# A nanobody against a SpoIIAA-like protein

Our target is a SpoIIAA-like protein from Haloarculaceae, possibly one domain of a longer chain: MEYFDSSFATVQYDERTGAVVGELREFVKGEPFQEYMDAIIDAIADQSTTKVIADTSSFEGALTEDDQVWSVQDWAPRAEEAGLETMALVRPESVLAKMSVDNIIEMTDDSIKRDVFSDREKAEEWIRQQ

Our starting binder is a nanobody of 121 residues: QVQLVESGGGLVQAGGSLRLSCAASGFTFSPYFTYWYRQAPGKEREWVAAINLREGSTRYADSVKGRFTISRDNAKNTVYLQMNSLKPEDTAVYYCNVRTFDSSGKFLQYWGQGTQVTVSA

The predicted pose of the binder on its target:
Amino acid sequence: MEYFDSSFATVQYDERTGAVVGELREFVKGEPFQEYMDAIIDAIADQSTTKVIADTSSFEGALTEDDQVWSVQDWAPRAEEAGLETMALVRPESVLAKMSVDNIIEMTDDSIKRDVFSDREKAEEWIRQQ
Amino acid sequence: QVQLVESGGGLVQAGGSLRLSCAASGFTFSPYFTYWYRQAPGKEREWVAAINLREGSTRYADSVKGRFTISRDNAKNTVYLQMNSLKPEDTAVYYCNVRTFDSSGKFLQYWGQGTQVTVSA
Repeated sequence: MEYFDSSFATVQYDERTGAVVGELREFVKGEPFQEYMDAIIDAIADQSTTKVIADTSSFEGALTEDDQVWSVQDWAPRAEEAGLETMALVRPESVLAKMSVDNIIEMTDDSIKRDVFSDREKAEEWIRQQ
Repeated sequence: QVQLVESGGGLVQAGGSLRLSCAASGFTFSPYFTYWYRQAPGKEREWVAAINLREGSTRYADSVKGRFTISRDNAKNTVYLQMNSLKPEDTAVYYCNVRTFDSSGKFLQYWGQGTQVTVSA
């Protein structure tokens, strides 16, 4: 089932892994970025899953400082309340996008178990074992 | 060199009030957030309150809502925590934590040394 579909991102449930998969492919900021992230929470709640794969491997921009902070201080607590327990991140290749992901991980102080992977297949393997 | 100096801690009876200060100096770029954390003996550090220094928005842990107020004086680079209706369970070392981004966009955070708050029954 597809929860978000746009030129820059998709959110869908993957029965094979039992995870919500968010694919972020192009630079985005502000409201469109937040709508994408909120669709992940909607999918978690609808499927009653605890697992997310965030695939940012094709993302080439930096998240704004505001979006990084929003991700940690607004989005993550709501995702945790909705039942998120584990999140696999597929690392972007660009330096700026990688820094945004690293910043978010350093900022977090919640119970969500996160790990970063060089490719989608490794992230999927890890998620299936959770 | 970045320095954060907490002050205003002390001994107070239950029901009393204290105001903590976190004075910041030495930053080459504007702080983004200030957080107050506390750590009681034998317990993990816990978040108490936060303020966005650019927008002024505030957030509080459920355990302190309605009793504690975080505020700022940007001209003095100081953040305050007004603590009212204090309870013995508020006894802890209180730390300020400043979060910002450097000119390259890297996330940075800094911690103060802490100030002791003791609430007697």

Residues are numbered sequentially along each chain, with no antibody numbering scheme. Every structure and binding effect we discuss is computed, and none is a laboratory measurement.

The site is mostly helical. On the target, the acidic pair Glu65 and Asp66 leads into Val69 and Gln73, and a second stretch presents Asn103, Glu106 and Met107.

From the binder's CDR1, Tyr32 hydrogen-bonds to Asp66, Tyr32 and Phe33 cover Val69, and Tyr35 hydrogen-bonds to Gln73. From CDR2, Arg54 forms a salt bridge with Glu65 and Arg59 holds Gln73. In CDR3, Phe101 and Phe107 both rest against the target's Met107, while the backbone at Gly105 and Phe107 bonds to Asn103.

We compare each variant with the best design so far, which we call the parent. Changes are always made in the binder.

## Around Gln73 and the CDR2 loop

Swap in R59F and G105Q, and the binder ends up far weaker in the prediction. It has no reliable placement on the target. In the parent, the binder's Arg59 hydrogen-bonds to the target's Gln73, including its backbone, which a phenyl ring cannot do. Glutamine may also strain the loop where Gly105 bonds to the target's Asn103. Either change could be responsible.

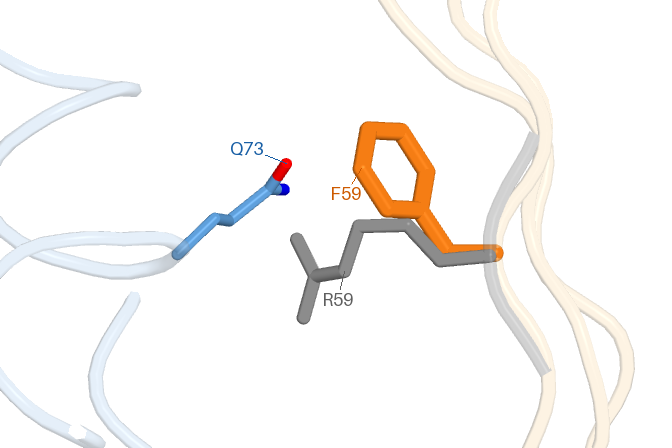
R59F near the target's Gln73, laid onto the parent's pose, with the old side chain gray, the new one orange and target residues blue. Only one of the repeated predictions is pictured each time, with dashes for its possible hydrogen bonds; the text follows the consensus of the predictions, so the two can differ.

The pair T34M and E55G seems to hurt predicted binding badly, leaving the docking uncertain. Neither Thr34 in CDR1 nor Glu55 in CDR2 has a steady contact with the target, so contacts do not explain this. An effect on loop shape is possible.

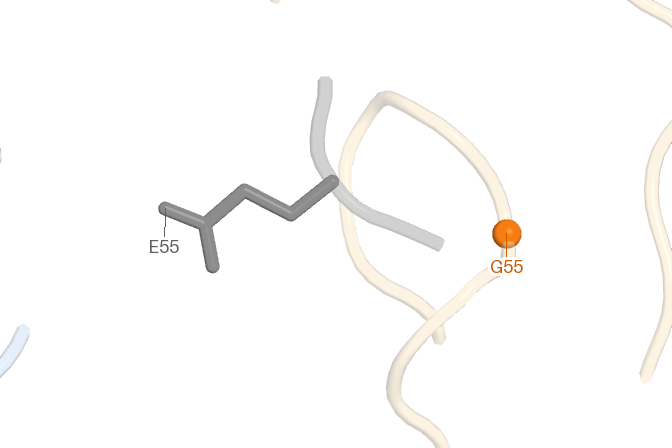
E55G, laid onto the parent's pose, with no target residue close enough to draw.

## The side chains over Val69

What Y32F and F101L do, basically, is reduce predicted binding sharply. No dependable pose emerges. The first change removes the hydroxyl from a residue that hydrogen-bonds to the target's Asp66. The second shrinks a ring that spans the target's Glu65, Val69 and Met107. Both look conservative, yet the pair is costly, and we cannot divide the cost between them.

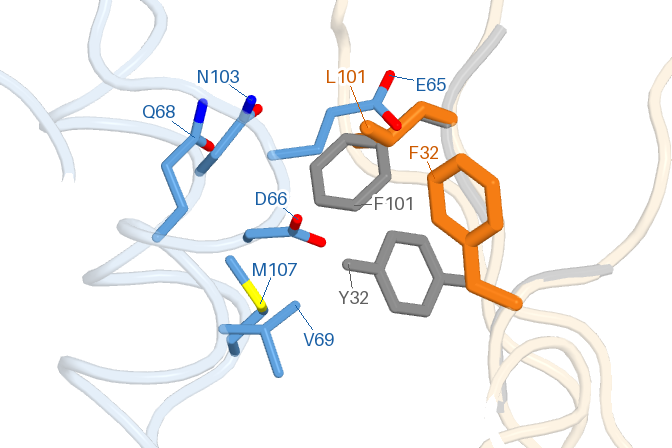
Y32F and F101L, laid onto the parent's pose, beside the target's Glu65, Asp66, Gln68, Val69, Asn103 and Met107.

With F33E, the modelled complex seems far more loosely bound. The binder's Phe33 lies against the target's Val69 and Gln73, and with glutamate there the model cannot settle on a pose. We can infer that a negative charge is poorly suited to covering a valine, especially on an acidic surface.

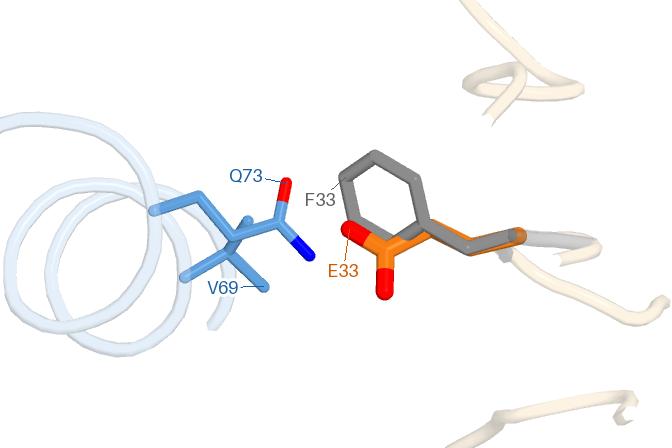
F33E, laid onto the parent's pose, with the target's Val69 and Gln73.

Swap in F33L and we get a binder predicted to be stronger. Leucine keeps both contacts, with the target's Val69 and Gln73, and the binder's Arg54 gains a second salt bridge, to Asp66. The position apparently suits a nonpolar side chain without needing a ring, and the smaller one may let its neighbours seat better. This variant becomes the parent.

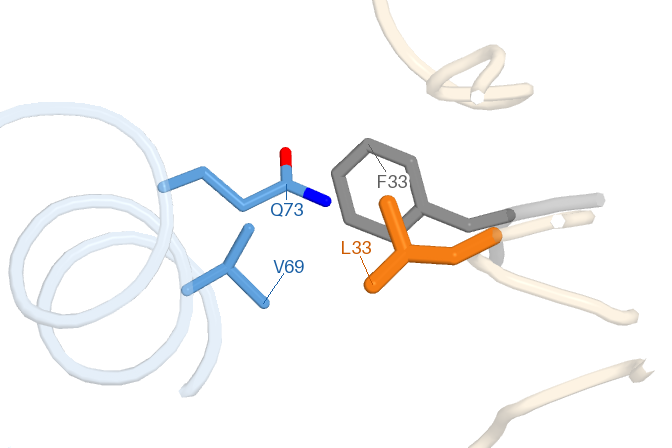
F33L beside the target's Val69 and Gln73.

## CDR3 and the neighbouring CDR1 residues

The change R99E seems to do serious harm to computed binding. The binder's Arg99, in CDR3, donates a hydrogen bond to the backbone of the target's Met107. Glutamate reverses the charge, and the variant has no trustworthy pose. Repulsion is a plausible reason, since this part of the target carries Glu106 and Asp109.

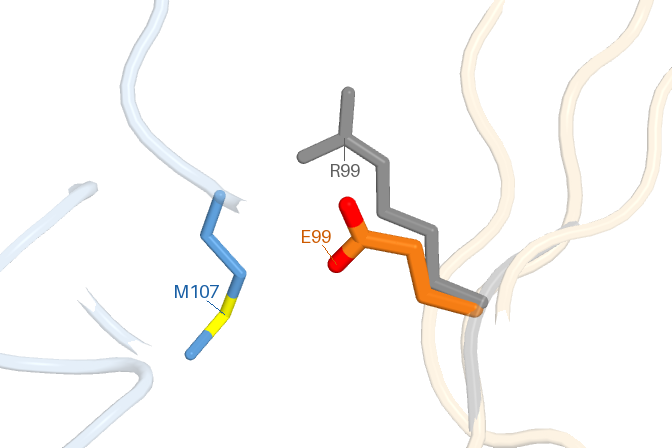
R99E, laid onto the parent's pose, with the target's Met107.

What Y32H, L33S and K106R do together is greatly reduce predicted binding. Again the placement is uncertain. Histidine is shorter than the tyrosine that reaches the target's Asp66, and serine offers Val69 little nonpolar surface. The binder's Lys106 only grazes Met99 and Asn103, so the CDR1 changes are the likelier suspects, though neither is tested alone.

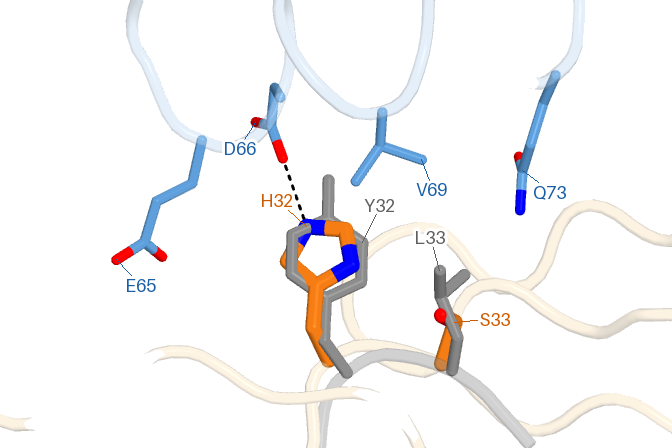
Y32H and L33S with the target's Glu65, Asp66, Val69 and Gln73.

With D102Y, the complex seems much more loosely bound in the model, with no convincing arrangement of the two chains. The binder's Asp102 merely brushes the target's Glu65, so its contacts tell us little. Perhaps aspartate supports the shape of CDR3, or perhaps tyrosine is too bulky.

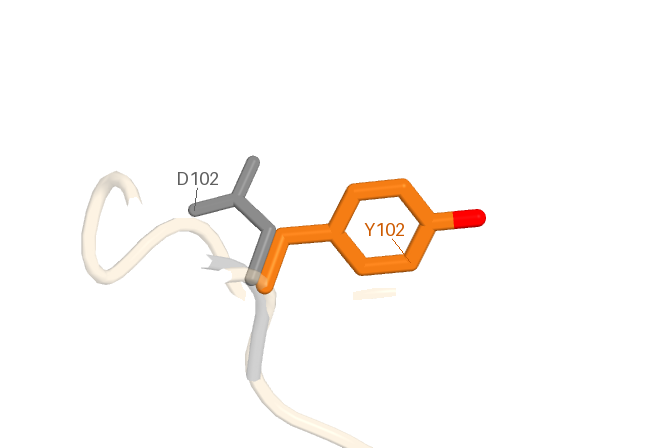
D102Y, with no target residue near enough to be shown.

Swap in L33F and Y35V, and the predicted binding ends up far weaker. The pose is lost to uncertainty. Notice that L33F simply restores the starting residue, so this is our starting design plus Y35V. That points to the binder's Tyr35: valine can neither hydrogen-bond to the target's Gln73 nor fill the space of the ring. We stay with the Leu33 parent.

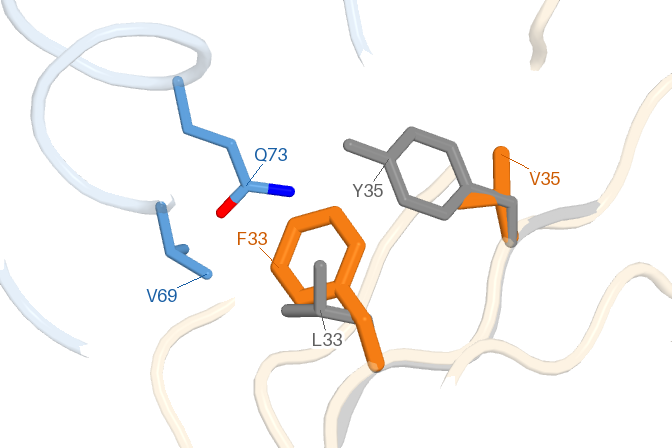
L33F and Y35V, laid onto the parent's pose, with the target's Val69 and Gln73.

## The helix from Glu65 to Gln73

The change R54K seems to hurt predicted binding. The binder's Arg54 bridges to both Glu65 and Asp66 of the target, whereas lysine reaches only Asp66. The charge is the same, so geometry is the likely difference. Arginine's broad guanidinium group can serve two carboxylates more readily than a single amino group can.

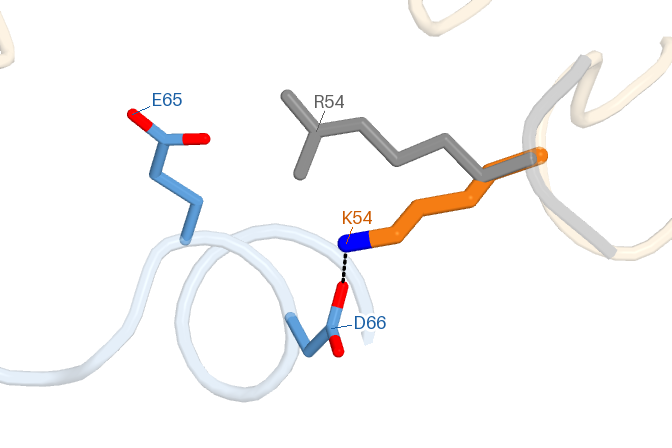
R54K beside the target's Glu65 and Asp66.

What A50L and R99K do is boost computed binding. The binder's Ala50 has no steady contact, while Leu50 reaches the target's Gln73. Lys99 stays positive but only skims Met107, giving up arginine's hydrogen bond. Elsewhere, the binder's Phe101 gains contact with Gln68, while Leu33 and Tyr35 lose their hold on Gln73.

So neither the Arg99 nor the Tyr35 hydrogen bond appears indispensable, and charge or bulk may be what counts at those positions. We cannot credit either change alone, and both go into the new parent.

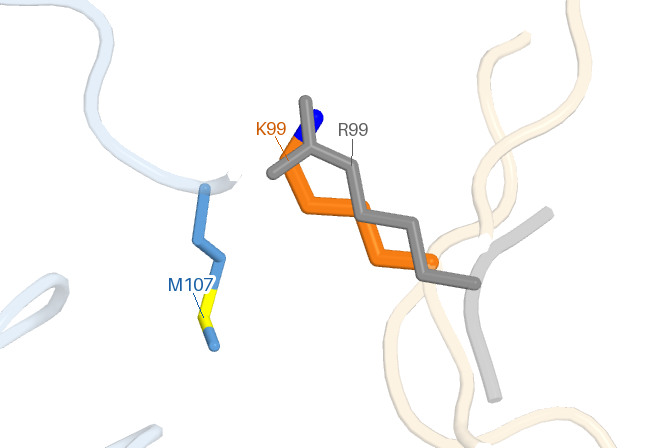
R99K beside the target's Met107.

With Y32R, the modelled complex seems about as tightly bound as the parent. Tyr32 lies against the target's Glu65 and Val69 and hydrogen-bonds to Asp66. Arginine keeps the Val69 contact and forms salt bridges to both acids, and the binder's Asn52 and Ser57 pick up hydrogen bonds to Gln73. But Arg54 loses its bridge to Glu65, so the two arginines may largely be trading partners. The parent stays.

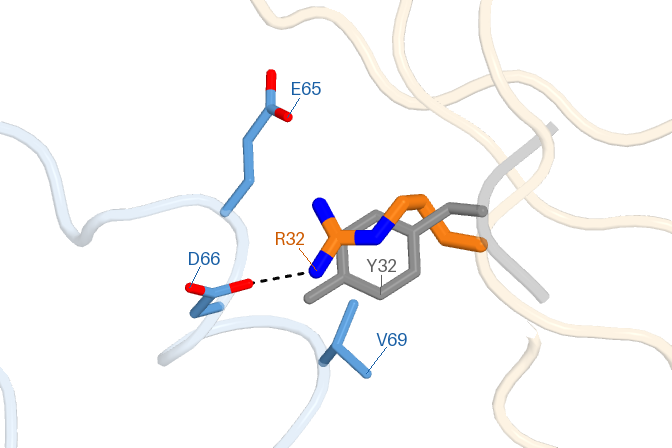
Y32R with the target's Glu65, Asp66 and Val69.

## Across the three loops

Swap in L33I, R54I and G105R, and the binder ends up much weaker by prediction. Ile33 still touches the target's Val69, and Arg105 keeps the backbone hydrogen bond to Asn103. Ile54, however, has no steady contact, so both of that position's salt bridges disappear. This is the most visible loss and agrees with the lysine result, although the other changes may contribute.

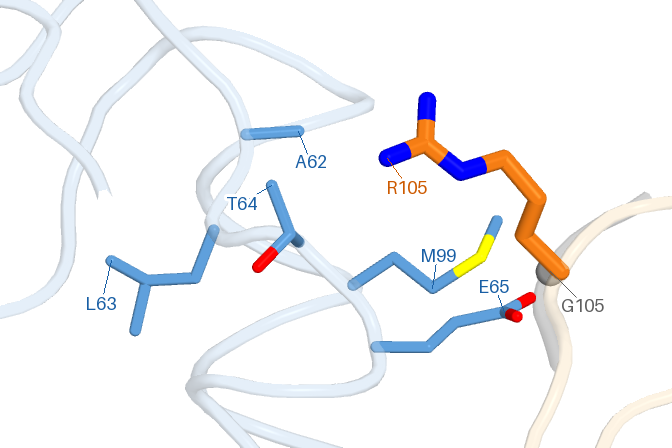
G105R with the target's Ala62, Leu63, Thr64, Glu65 and Met99.

The set L33A, L50A and S104L seems to hurt predicted binding severely, and the model finds no credible docking. The two alanines strip away side chains that touch the target's Val69 and Gln73. Leucine adds bulk in CDR3, where Ser104 only just reaches the target's Met99. This variant cannot tell us which change matters most.

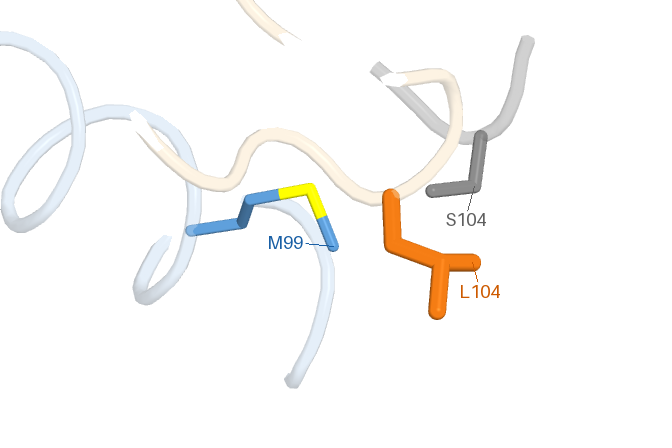
S104L, laid onto the parent's pose, near the target's Met99.

What Y32R and E55S do is reduce predicted binding. Arg32 again bridges to the target's Glu65 and Asp66, Asn52 and Ser57 again bond to Gln73, and Arg54 again gives up Glu65. This time Arg32 also lacks the Val69 contact, and the binder's Arg59 stops packing against Gln73. Since Y32R alone is about neutral, E55S appears unfavorable in this setting. The effect is presumably indirect, because neither Glu55 nor Ser55 steadily touches the target.

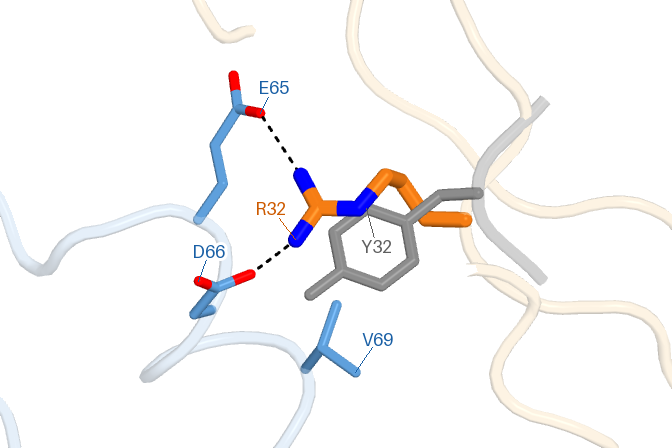
Y32R, in the variant that also carries E55S, beside the target's Glu65, Asp66 and Val69.

With Y32R, L50A and E55S, the complex seems more tightly bound in the prediction. Arg32 lies along the target's Glu65 and bridges to both acids, while Arg54 keeps only Asp66. Ser55 remains out of contact, and Ala50 hardly reaches Gln73. The binder's Tyr35 recovers its hydrogen bond to Gln73, and Arg59 gains contact with Pro77.

Only L50A separates this variant from the previous one, so in this background alanine is favored over leucine. It may leave room for Tyr35 and Arg59 to settle on the helix. All three changes go into the parent.

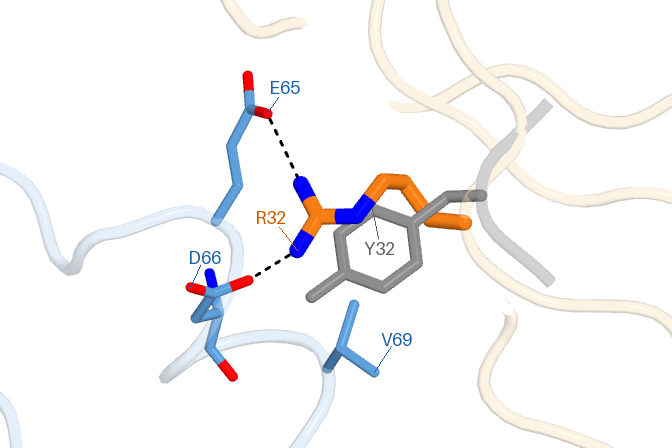
Y32R, in the variant that also carries L50A and E55S, with the target's Glu65, Asp66 and Val69.

Swap in R54W, R59G and F107Y, and we end up with far weaker predicted binding and no well-defined pose. Tryptophan cannot make the salt bridge to the target's Asp66, and glycine has no side chain for Gln73 or Pro77. Tyrosine adds a hydroxyl to the ring that rests on Asn103, Glu106 and Met107. Three contact residues change at once, so we cannot single one out.

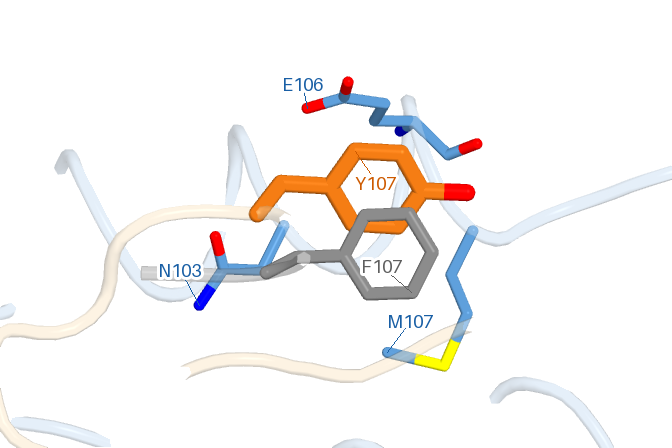
F107Y, laid onto the parent's pose, with the target's Asn103, Glu106 and Met107.

## The whole interface

The best design carries Y32R, F33L, E55S and R99K, with position 50 back at alanine: QVQLVESGGGLVQAGGSLRLSCAASGFTFSPRLTYWYRQAPGKEREWVAAINLRSGSTRYADSVKGRFTISRDNAKNTVYLQMNSLKPEDTAVYYCNVKTFDSSGKFLQYWGQGTQVTVSA

It is predicted to bind far better than the starting design, with moderate confidence in the modelled interface. That interface also includes a salt bridge from the binder's Lys106 to the target's Glu106, and a hydrogen bond from framework Tyr37 to Asp109 in a target loop.

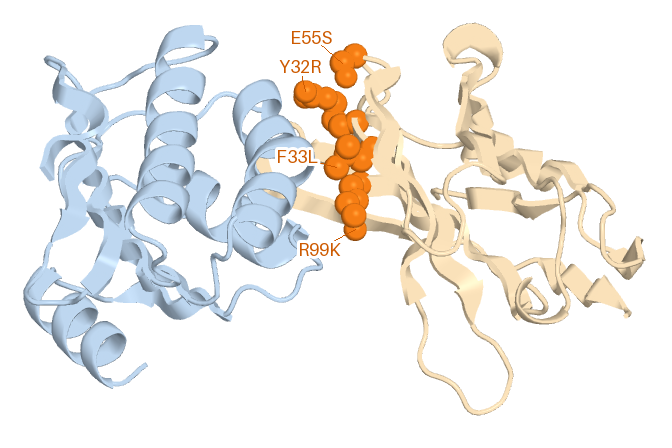
The final complex, with the target pale blue, the binder pale orange and the side chains that differ from the start as orange spheres.

So what does this target want? The predictions favor positive charge facing its Glu65 and Asp66: arginine at binder position 54, joined by arginine at 32 when position 50 is small. Over Val69 they favor a nonpolar residue at 33, with leucine ahead of phenylalanine. Around Gln73, the best design keeps Tyr35 and Arg59 as hydrogen-bond partners.

Toward the target's Asn103 and Met107, the favored design keeps a positive residue at 99, rings at 101 and 107, and backbone hydrogen bonds from 105 and 107. The evidence for those rings is less direct, since they change only alongside other residues.

The predictions argue against glutamate at 33 or 99, valine at 35, lysine at 54 and tyrosine at 102. They also caution against treating positions with little target contact as free to change, or assuming that a residue favored beside one set of neighbours will suit another.